# Replacements in a minibinder against an archaeal transcriptional regulator

Target, an archaeal transcriptional regulator: MDGANNGKMQEERYAIDERRQVVDKILNALADKYNRLILTSTIDEPKSALQISKEHGIPASTVYRKLHMLEKDGLIKVDGSVIDNGKRYYLYKSNIKAINIIFTMNTLKVDVILNKDMKRSAYW

Starting binder: EVEFEEIKKIAEIFVNALEKGREDWEEPFHDFLRKIPPEEVEEFFKYFEKKEKEVKKQYKKKQ

Predicted complex (target, then binder):
Amino acid sequence: MDGANNGKMQEERYAIDERRQVVDKILNALADKYNRLILTSTIDEPKSALQISKEHGIPASTVYRKLHMLEKDGLIKVDGSVIDNGKRYYLYKSNIKAINIIFTMNTLKVDVILNKDMKRSAYW
Amino acid sequence: EVEFEEIKKIAEIFVNALEKGREDWEEPFHDFLRKIPPEEVEEFFKYFEKKEKEVKKQYKKKQ
Repeated sequence: MDGANNGKMQEERYAIDERRQVVDKILNALADKYNRLILTSTIDEPKSALQISKEHGIPASTVYRKLHMLEKDGLIKVDGSVIDNGKRYYLYKSNIKAINIIFTMNTLKVDVILNKDMKRSAYW
Repeated sequence: EVEFEEIKKIAEIFVNALEKGREDWEEPFHDFLRKIPPEEVEEFFKYFEKKEKEVKKQYKKKQ
């Protein structure tokens, strides 16, 4: 009996911990000005790290660091690559399109609107 | 099991490749970051950003 109840409580704790971790990841990411620029500039078009660096005046090393952390947190993804002079460059695209945050005395709620794949250029 | 001194050497290699142009470094760079533990990634970027600043200073002075 205790084993079954303990397993159920562990499962609920894992789900709660995962939800808090996701909320914390999103809030921490949005607090960073460079993360906001990277995410918003890659909603509609996938971009390479060097393209992002050039467009926003962000040091290339910083862009690579932010992209690595954003990808690890699931907020951005590699959405293809291009070959230029025989070399492969990754293209990054935001996984999120919009985020709603409601913070009150009793509530912290973060709703994520996922970015749909615009490569579904079926309109064409 | 990557030693700190190896991390610094790798960061220098990638900074130099980054500053010299678009040679084929980005794919190995991405692969490297995925292989090492998260705490070593933090150490790598600490040194990578520091070294980039140093190289940019040298590059600016040559102009």

All structures and outcomes here are computed rather than measured, so each statement about binding is a prediction from a modeled interface.

## Helix 1 and the contact with target Ser61

What does p.Val15Leu do to the starting binder?

Prediction: A predicted loss, so the starting design remains the parent, the best design so far. Binder Val15, in helix 1, has no stable contact with the target, and the leucine variant cannot be placed reliably. The contacts do not explain this result.

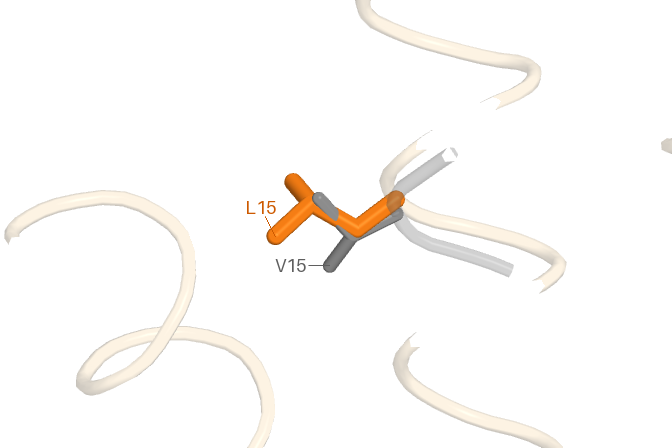
Close-up of p.Val15Leu, with the old side chain gray and the new one orange; target residues, blue in these close-ups, are too distant to appear. In every panel, a dashed line is a polar contact in that particular model; only those that persist from model to model count as bonds in the text.

How does p.Glu52Ile fare in helix 3?

Prediction: It is predicted to diminish binding and is dropped. Binder Glu52 rests against target Ser61 and hydrogen bonds to both its side chain and backbone. Isoleucine's side chain cannot form such bonds, which may explain why the modeled complex becomes uncertain.

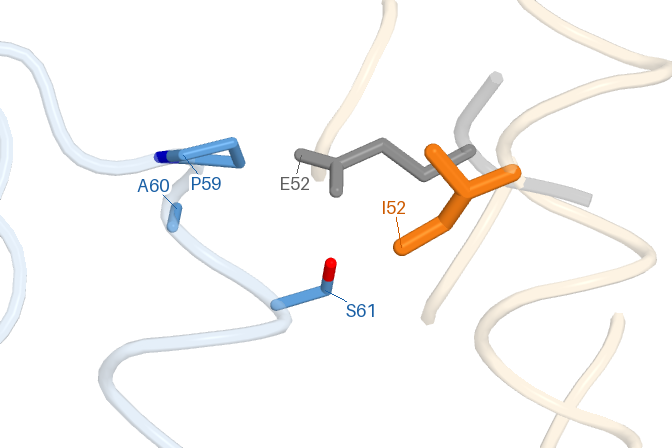
p.Glu52Ile beside target Pro59, Ala60 and Ser61.

What about p.Glu52Gln?

Prediction: This is inferior by the score, and the parent stays. Glutamine has glutamate's length and can hydrogen bond, yet no dependable binding arrangement emerges. The site around target Ser61 may need a charged carboxylate, a stronger acceptor than an amide.

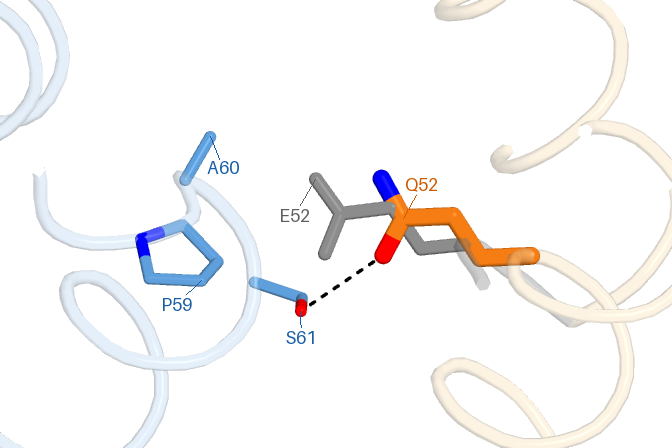
p.Glu52Gln with target Pro59, Ala60 and Ser61.

## Helix 2 and the loop before it

What follows from p.Leu33Ala?

Prediction: A predicted loss, and it is not kept. Binder Leu33, in helix 2, only grazes target His68, but with alanine the binder's placement is unclear. Removing hydrophobic bulk could weaken that contact or the binder's own core.

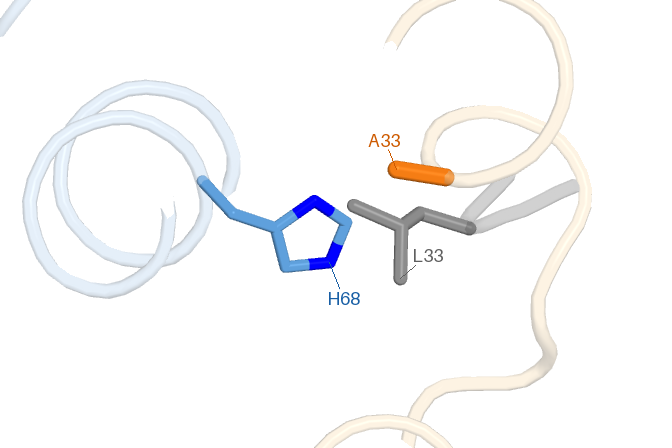
p.Leu33Ala near target His68.

How does p.Glu27Val compare with the parent?

Prediction: The two are about level by the score, so the parent is retained. Binder Glu27, in helix 2, lightly touches target Arg88 and Tyr90. The acid seems to add little in this parent, although the valine variant's position on the target is too uncertain to interpret.

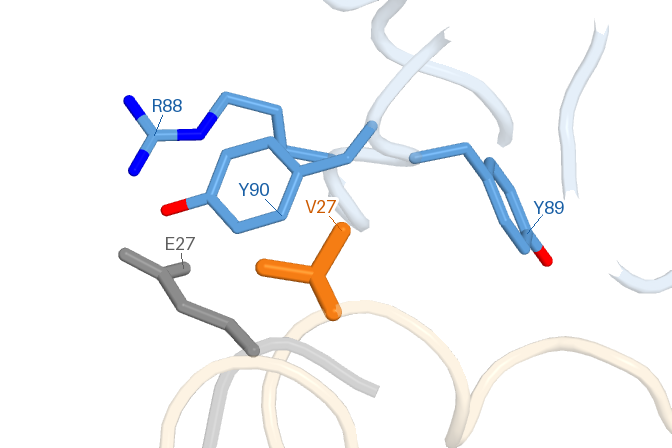
p.Glu27Val alongside target Arg88, Tyr89 and Tyr90.

What happens with p.Arg22Ala?

Prediction: It is predicted to boost binding and becomes the parent. Binder Arg22, in the loop, makes no lasting target contact, while alanine just brushes target Lys87. Elsewhere, binder His30 switches its hydrogen bond from target Glu71 to Tyr92. Removing a positive charge near the target's lysine may help, but the effect appears indirect.

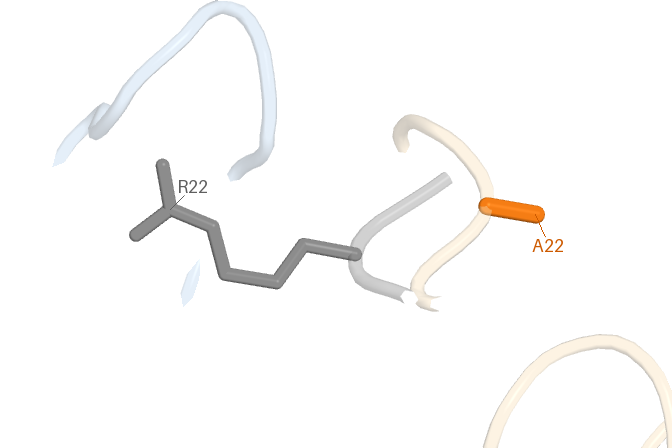
p.Arg22Ala, with the old binder laid onto the new pose and no target residue close enough to draw.

## Helix 3 and the target's helical face

What does p.Glu52Arg do at target Ser61?

Prediction: A large predicted loss rules it out. The binder's hydrogen bonds to Ser61 give way to a complex that cannot be modeled with confidence. Arginine is a bulky, positive donor; together with the isoleucine and glutamine results, this suggests that the site prefers a negative acceptor.

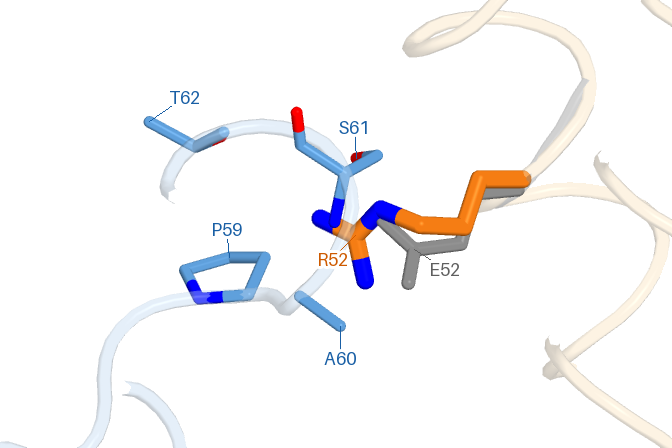
p.Glu52Arg laid onto the earlier design's pose, by target Pro59, Ala60, Ser61 and Thr62.

How does the binder respond to p.Phe48His?

Prediction: It is far inferior by the score, so the parent stands. Binder Phe48, in helix 3, lies against target Ser61, whereas the histidine variant finds no convincing fit. A smaller, more polar ring probably covers this surface less well.

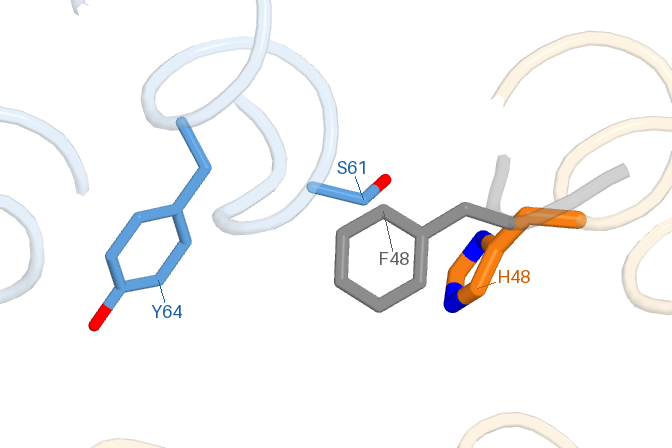
p.Phe48His next to target Ser61 and Tyr64.

What comes of p.Asp24Val + p.Leu33Ile + p.Val41Glu?

Prediction: A predicted gain, and all three are carried forward. In helix 3, binder Val41 only skims target His68; Glu41 hydrogen bonds to it, presses against it and target Met69, and forms a salt bridge with target Lys72. Binder Ile33 keeps leucine's contact with His68 and adds target Tyr64. Loop position 24 remains marginal, trading a faint touch on target Arg88 for others on Leu50, Lys87 and Tyr89.

Binder Phe14, Leu18 and Glu23 also gain contacts with target Tyr64, Leu50 and Lys87, respectively. Binder Trp25 leaves Tyr64, and binder Glu26 loses a hydrogen bond to the backbone of target Tyr90. The new charge pairing is a plausible contributor, but no single replacement can be credited.

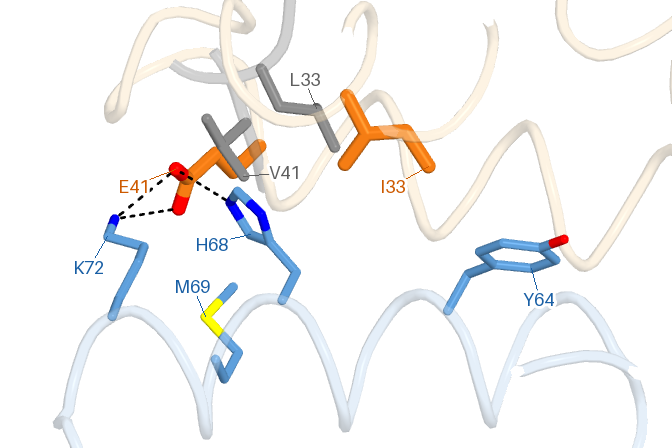
p.Val41Glu + p.Leu33Ile among target Tyr64, His68, Met69 and Lys72.

What is the effect of p.Phe45Leu?

Prediction: It is predicted to diminish binding sharply and is discarded. Binder Phe45, in helix 3, spans target Tyr64, Arg65 and His68. Leucine is also hydrophobic but yields no reliable complex, suggesting that this patch needs the breadth of an aromatic ring.

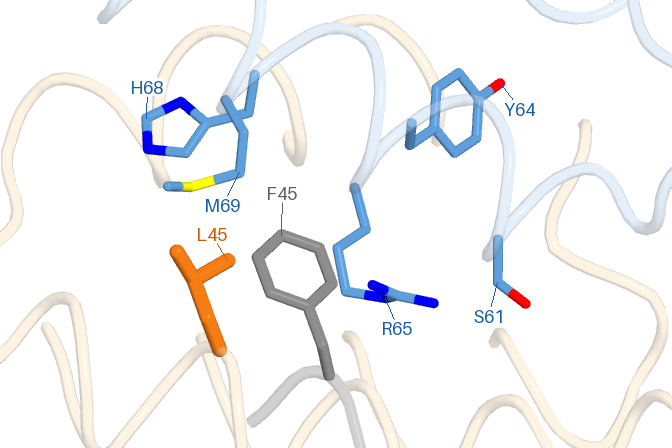
p.Phe45Leu with target Ser61, Tyr64, Arg65, His68 and Met69.

## The target's tyrosines and the helices facing them

Where does p.His30Val leave the design?

Prediction: Far superior by the score, it becomes the parent. Binder His30, in helix 2, sits against target Tyr90 and Tyr92, hydrogen bonding to the latter. Valine gives up Tyr92 and nestles against target Tyr64 and Tyr90. Binder Val24 now rests on target Tyr89, and binder Glu26 regains its bond to the Tyr90 backbone. A compact nonpolar group may let the helix seat more closely against these rings.

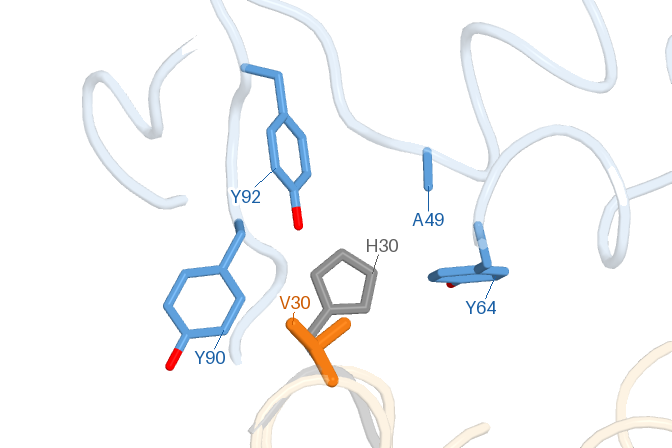
p.His30Val amid target Ala49, Tyr64, Tyr90 and Tyr92.

How does p.Pro38Thr + p.Glu41Tyr + p.Phe48Asn perform?

Prediction: A large predicted loss, with none retained. In helix 3, binder Pro38 grazes target Lys72, Glu41 forms a salt bridge with it, and Phe48 covers target Ser61 and Tyr64. The variant's placement is unresolved. Losing the acid or the phenyl ring could each matter, and the latter would echo p.Phe48His.

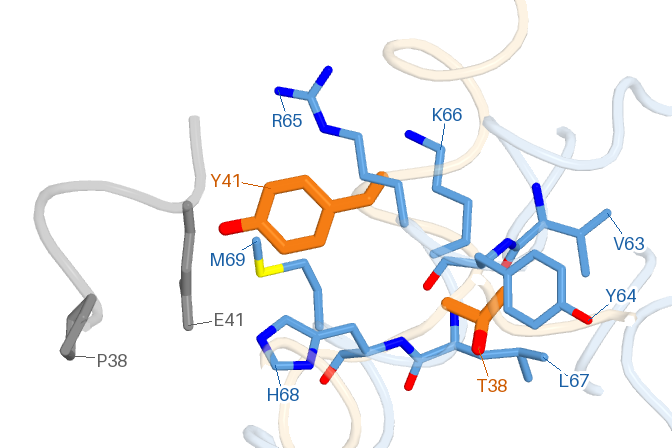
p.Glu41Tyr + p.Pro38Thr laid onto the earlier design's pose, beside target Val63 through Met69.

What does p.Glu26Asp change?

Prediction: It is predicted to diminish binding greatly, so glutamate stays. Binder Glu26, in helix 2, lies against target Tyr64 and Tyr89 and hydrogen bonds to Tyr64 and the backbone of target Tyr90. Aspartate contacts target Lys87 and Tyr89 but makes neither bond. Binder Trp25 gains contacts with target Ala60, Ser61 and Tyr64, while binder Phe14, Leu18 and Val24 lose their packing on target Tyr64, Leu50 and Tyr89. With the charge unchanged, the shorter reach is the likely cause.

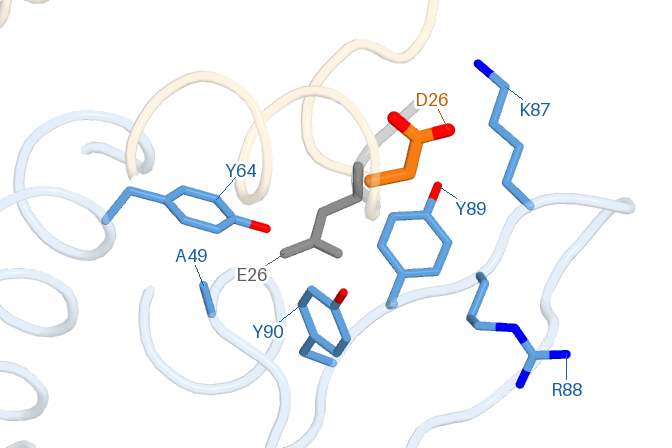
p.Glu26Asp with target Ala49, Tyr64 and Lys87 through Tyr90.

And p.Glu26Val + p.Phe29Ile + p.Glu41Arg?

Prediction: The set is far inferior by the score and is left behind. It removes the hydrogen bonds of binder Glu26, takes the ring of binder Phe29 off target Tyr64, and reverses the charge facing target Lys72. No trustworthy complex results, and the three effects cannot be separated.

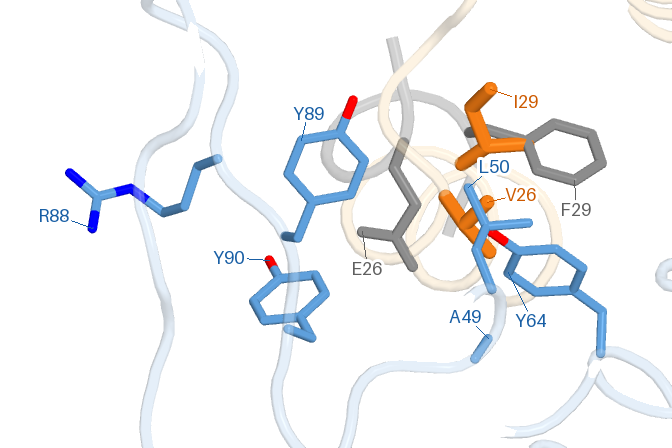
p.Glu26Val + p.Phe29Ile laid onto the earlier design's pose, near target Ala49, Leu50, Tyr64 and Arg88 through Tyr90.

## Helix 1 and the two sides of the interface

What does p.Ile7Lys bring?

Prediction: A predicted gain, making it the new parent. Neither isoleucine nor lysine at this helix 1 position holds a contact with the target, so the contacts leave the gain unexplained.

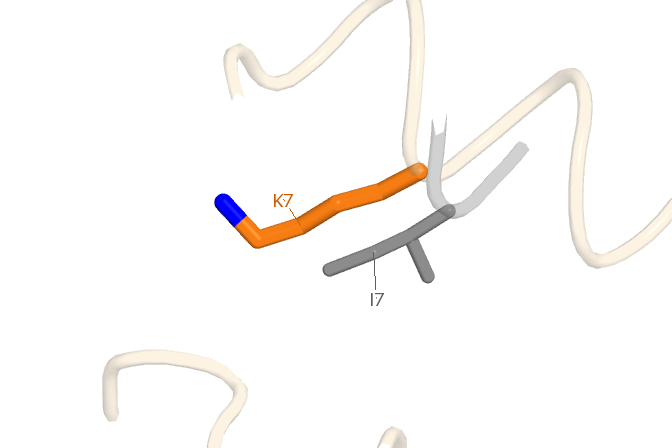
p.Ile7Lys, with no target residue near enough to draw.

How does p.Val24Ile + p.Glu26Met + p.Arg34His turn out?

Prediction: It is predicted to diminish binding substantially and is not adopted. Binder Ile24 loses valine's light contacts. Binder Met26 keeps target Tyr89 but loses Tyr64 and the bond to the Tyr90 backbone. In helix 2, binder His34 offers target Glu71 a hydrogen bond in place of arginine's salt bridge. Binder Glu27 gains a bond to Tyr90, while binder Trp25 and Glu52 stop packing on target Lys87 and Ser61. The lost backbone bond recalls p.Glu26Asp, though any of the three replacements may contribute.

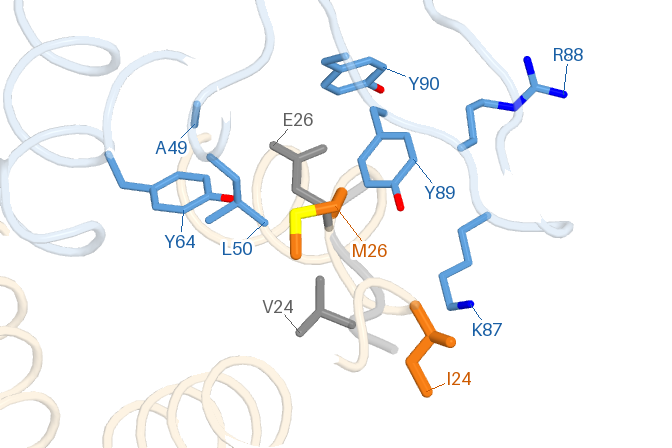
p.Glu26Met + p.Val24Ile by target Ala49, Leu50, Tyr64 and Lys87 through Tyr90.

What results from p.Val30Leu + p.Glu41Tyr + p.Glu52Ile?

Prediction: A large predicted loss leaves the parent in place. The set enlarges binder Val30 against target Tyr64 and Tyr90, and removes the acids that engage target Lys72 and the Ala60–Ser61 backbone. The modeled arrangement is unreliable. Only p.Glu52Ile has been tried alone, also with a predicted loss, so leucine at position 30 cannot be judged separately.

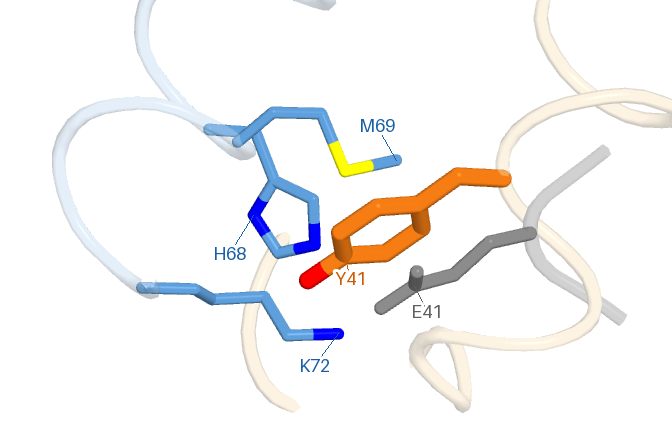
p.Glu41Tyr laid onto the earlier design's pose, with target His68, Met69 and Lys72.

## The whole interface

The best design carries p.Ile7Lys + p.Arg22Ala + p.Asp24Val + p.His30Val + p.Leu33Ile + p.Val41Glu. It is far superior to the start by the score, and its interface is predicted with confidence.

Final binder: EVEFEEKKKIAEIFVNALEKGAEVWEEPFVDFIRKIPPEEEEEFFKYFEKKEKEVKKQYKKKQ

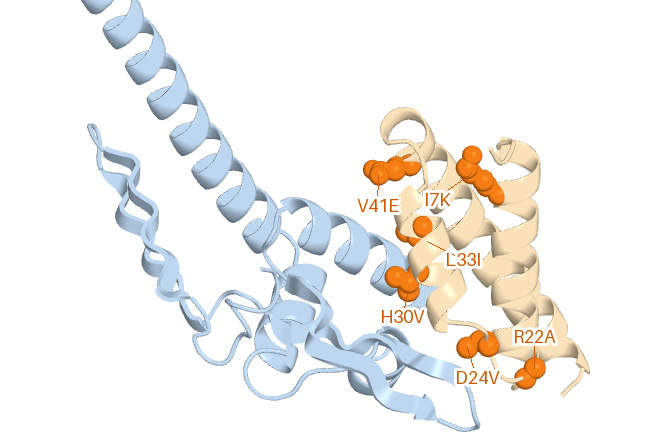
The final complex, with the target pale blue, the binder pale orange and side chains that differ from the start as orange spheres.

What does this target want from a binder?

The predictions favor a nonpolar center around target Tyr64, supplied by binder Phe14, Phe29, Val30, Ile33 and Phe48, with binder Phe45 covering target Arg65, His68 and Met69. Single replacements support compact valine at position 30, phenylalanine at 45 and 48, and more bulk than alanine at 33.

Around that center, they favor full-length glutamates: binder Glu26 reaching the backbone of target Tyr90, and binder Glu52 bonding to target Ala60 and Ser61. Binder Glu41 suits target His68 and Lys72, though it is only tested in combinations. Salt bridges from binder Glu27, Arg34 and Glu49 to target Arg88, Glu71 and Arg65 complete the modeled rim, with their individual value unestablished. Binder Ala22 and Lys7 are favored for less evident reasons.

The predictions argue against shortening binder Glu26, neutralizing or reversing the charge of Glu52, shrinking Phe45, making Phe48 polar, and placing leucine at position 15.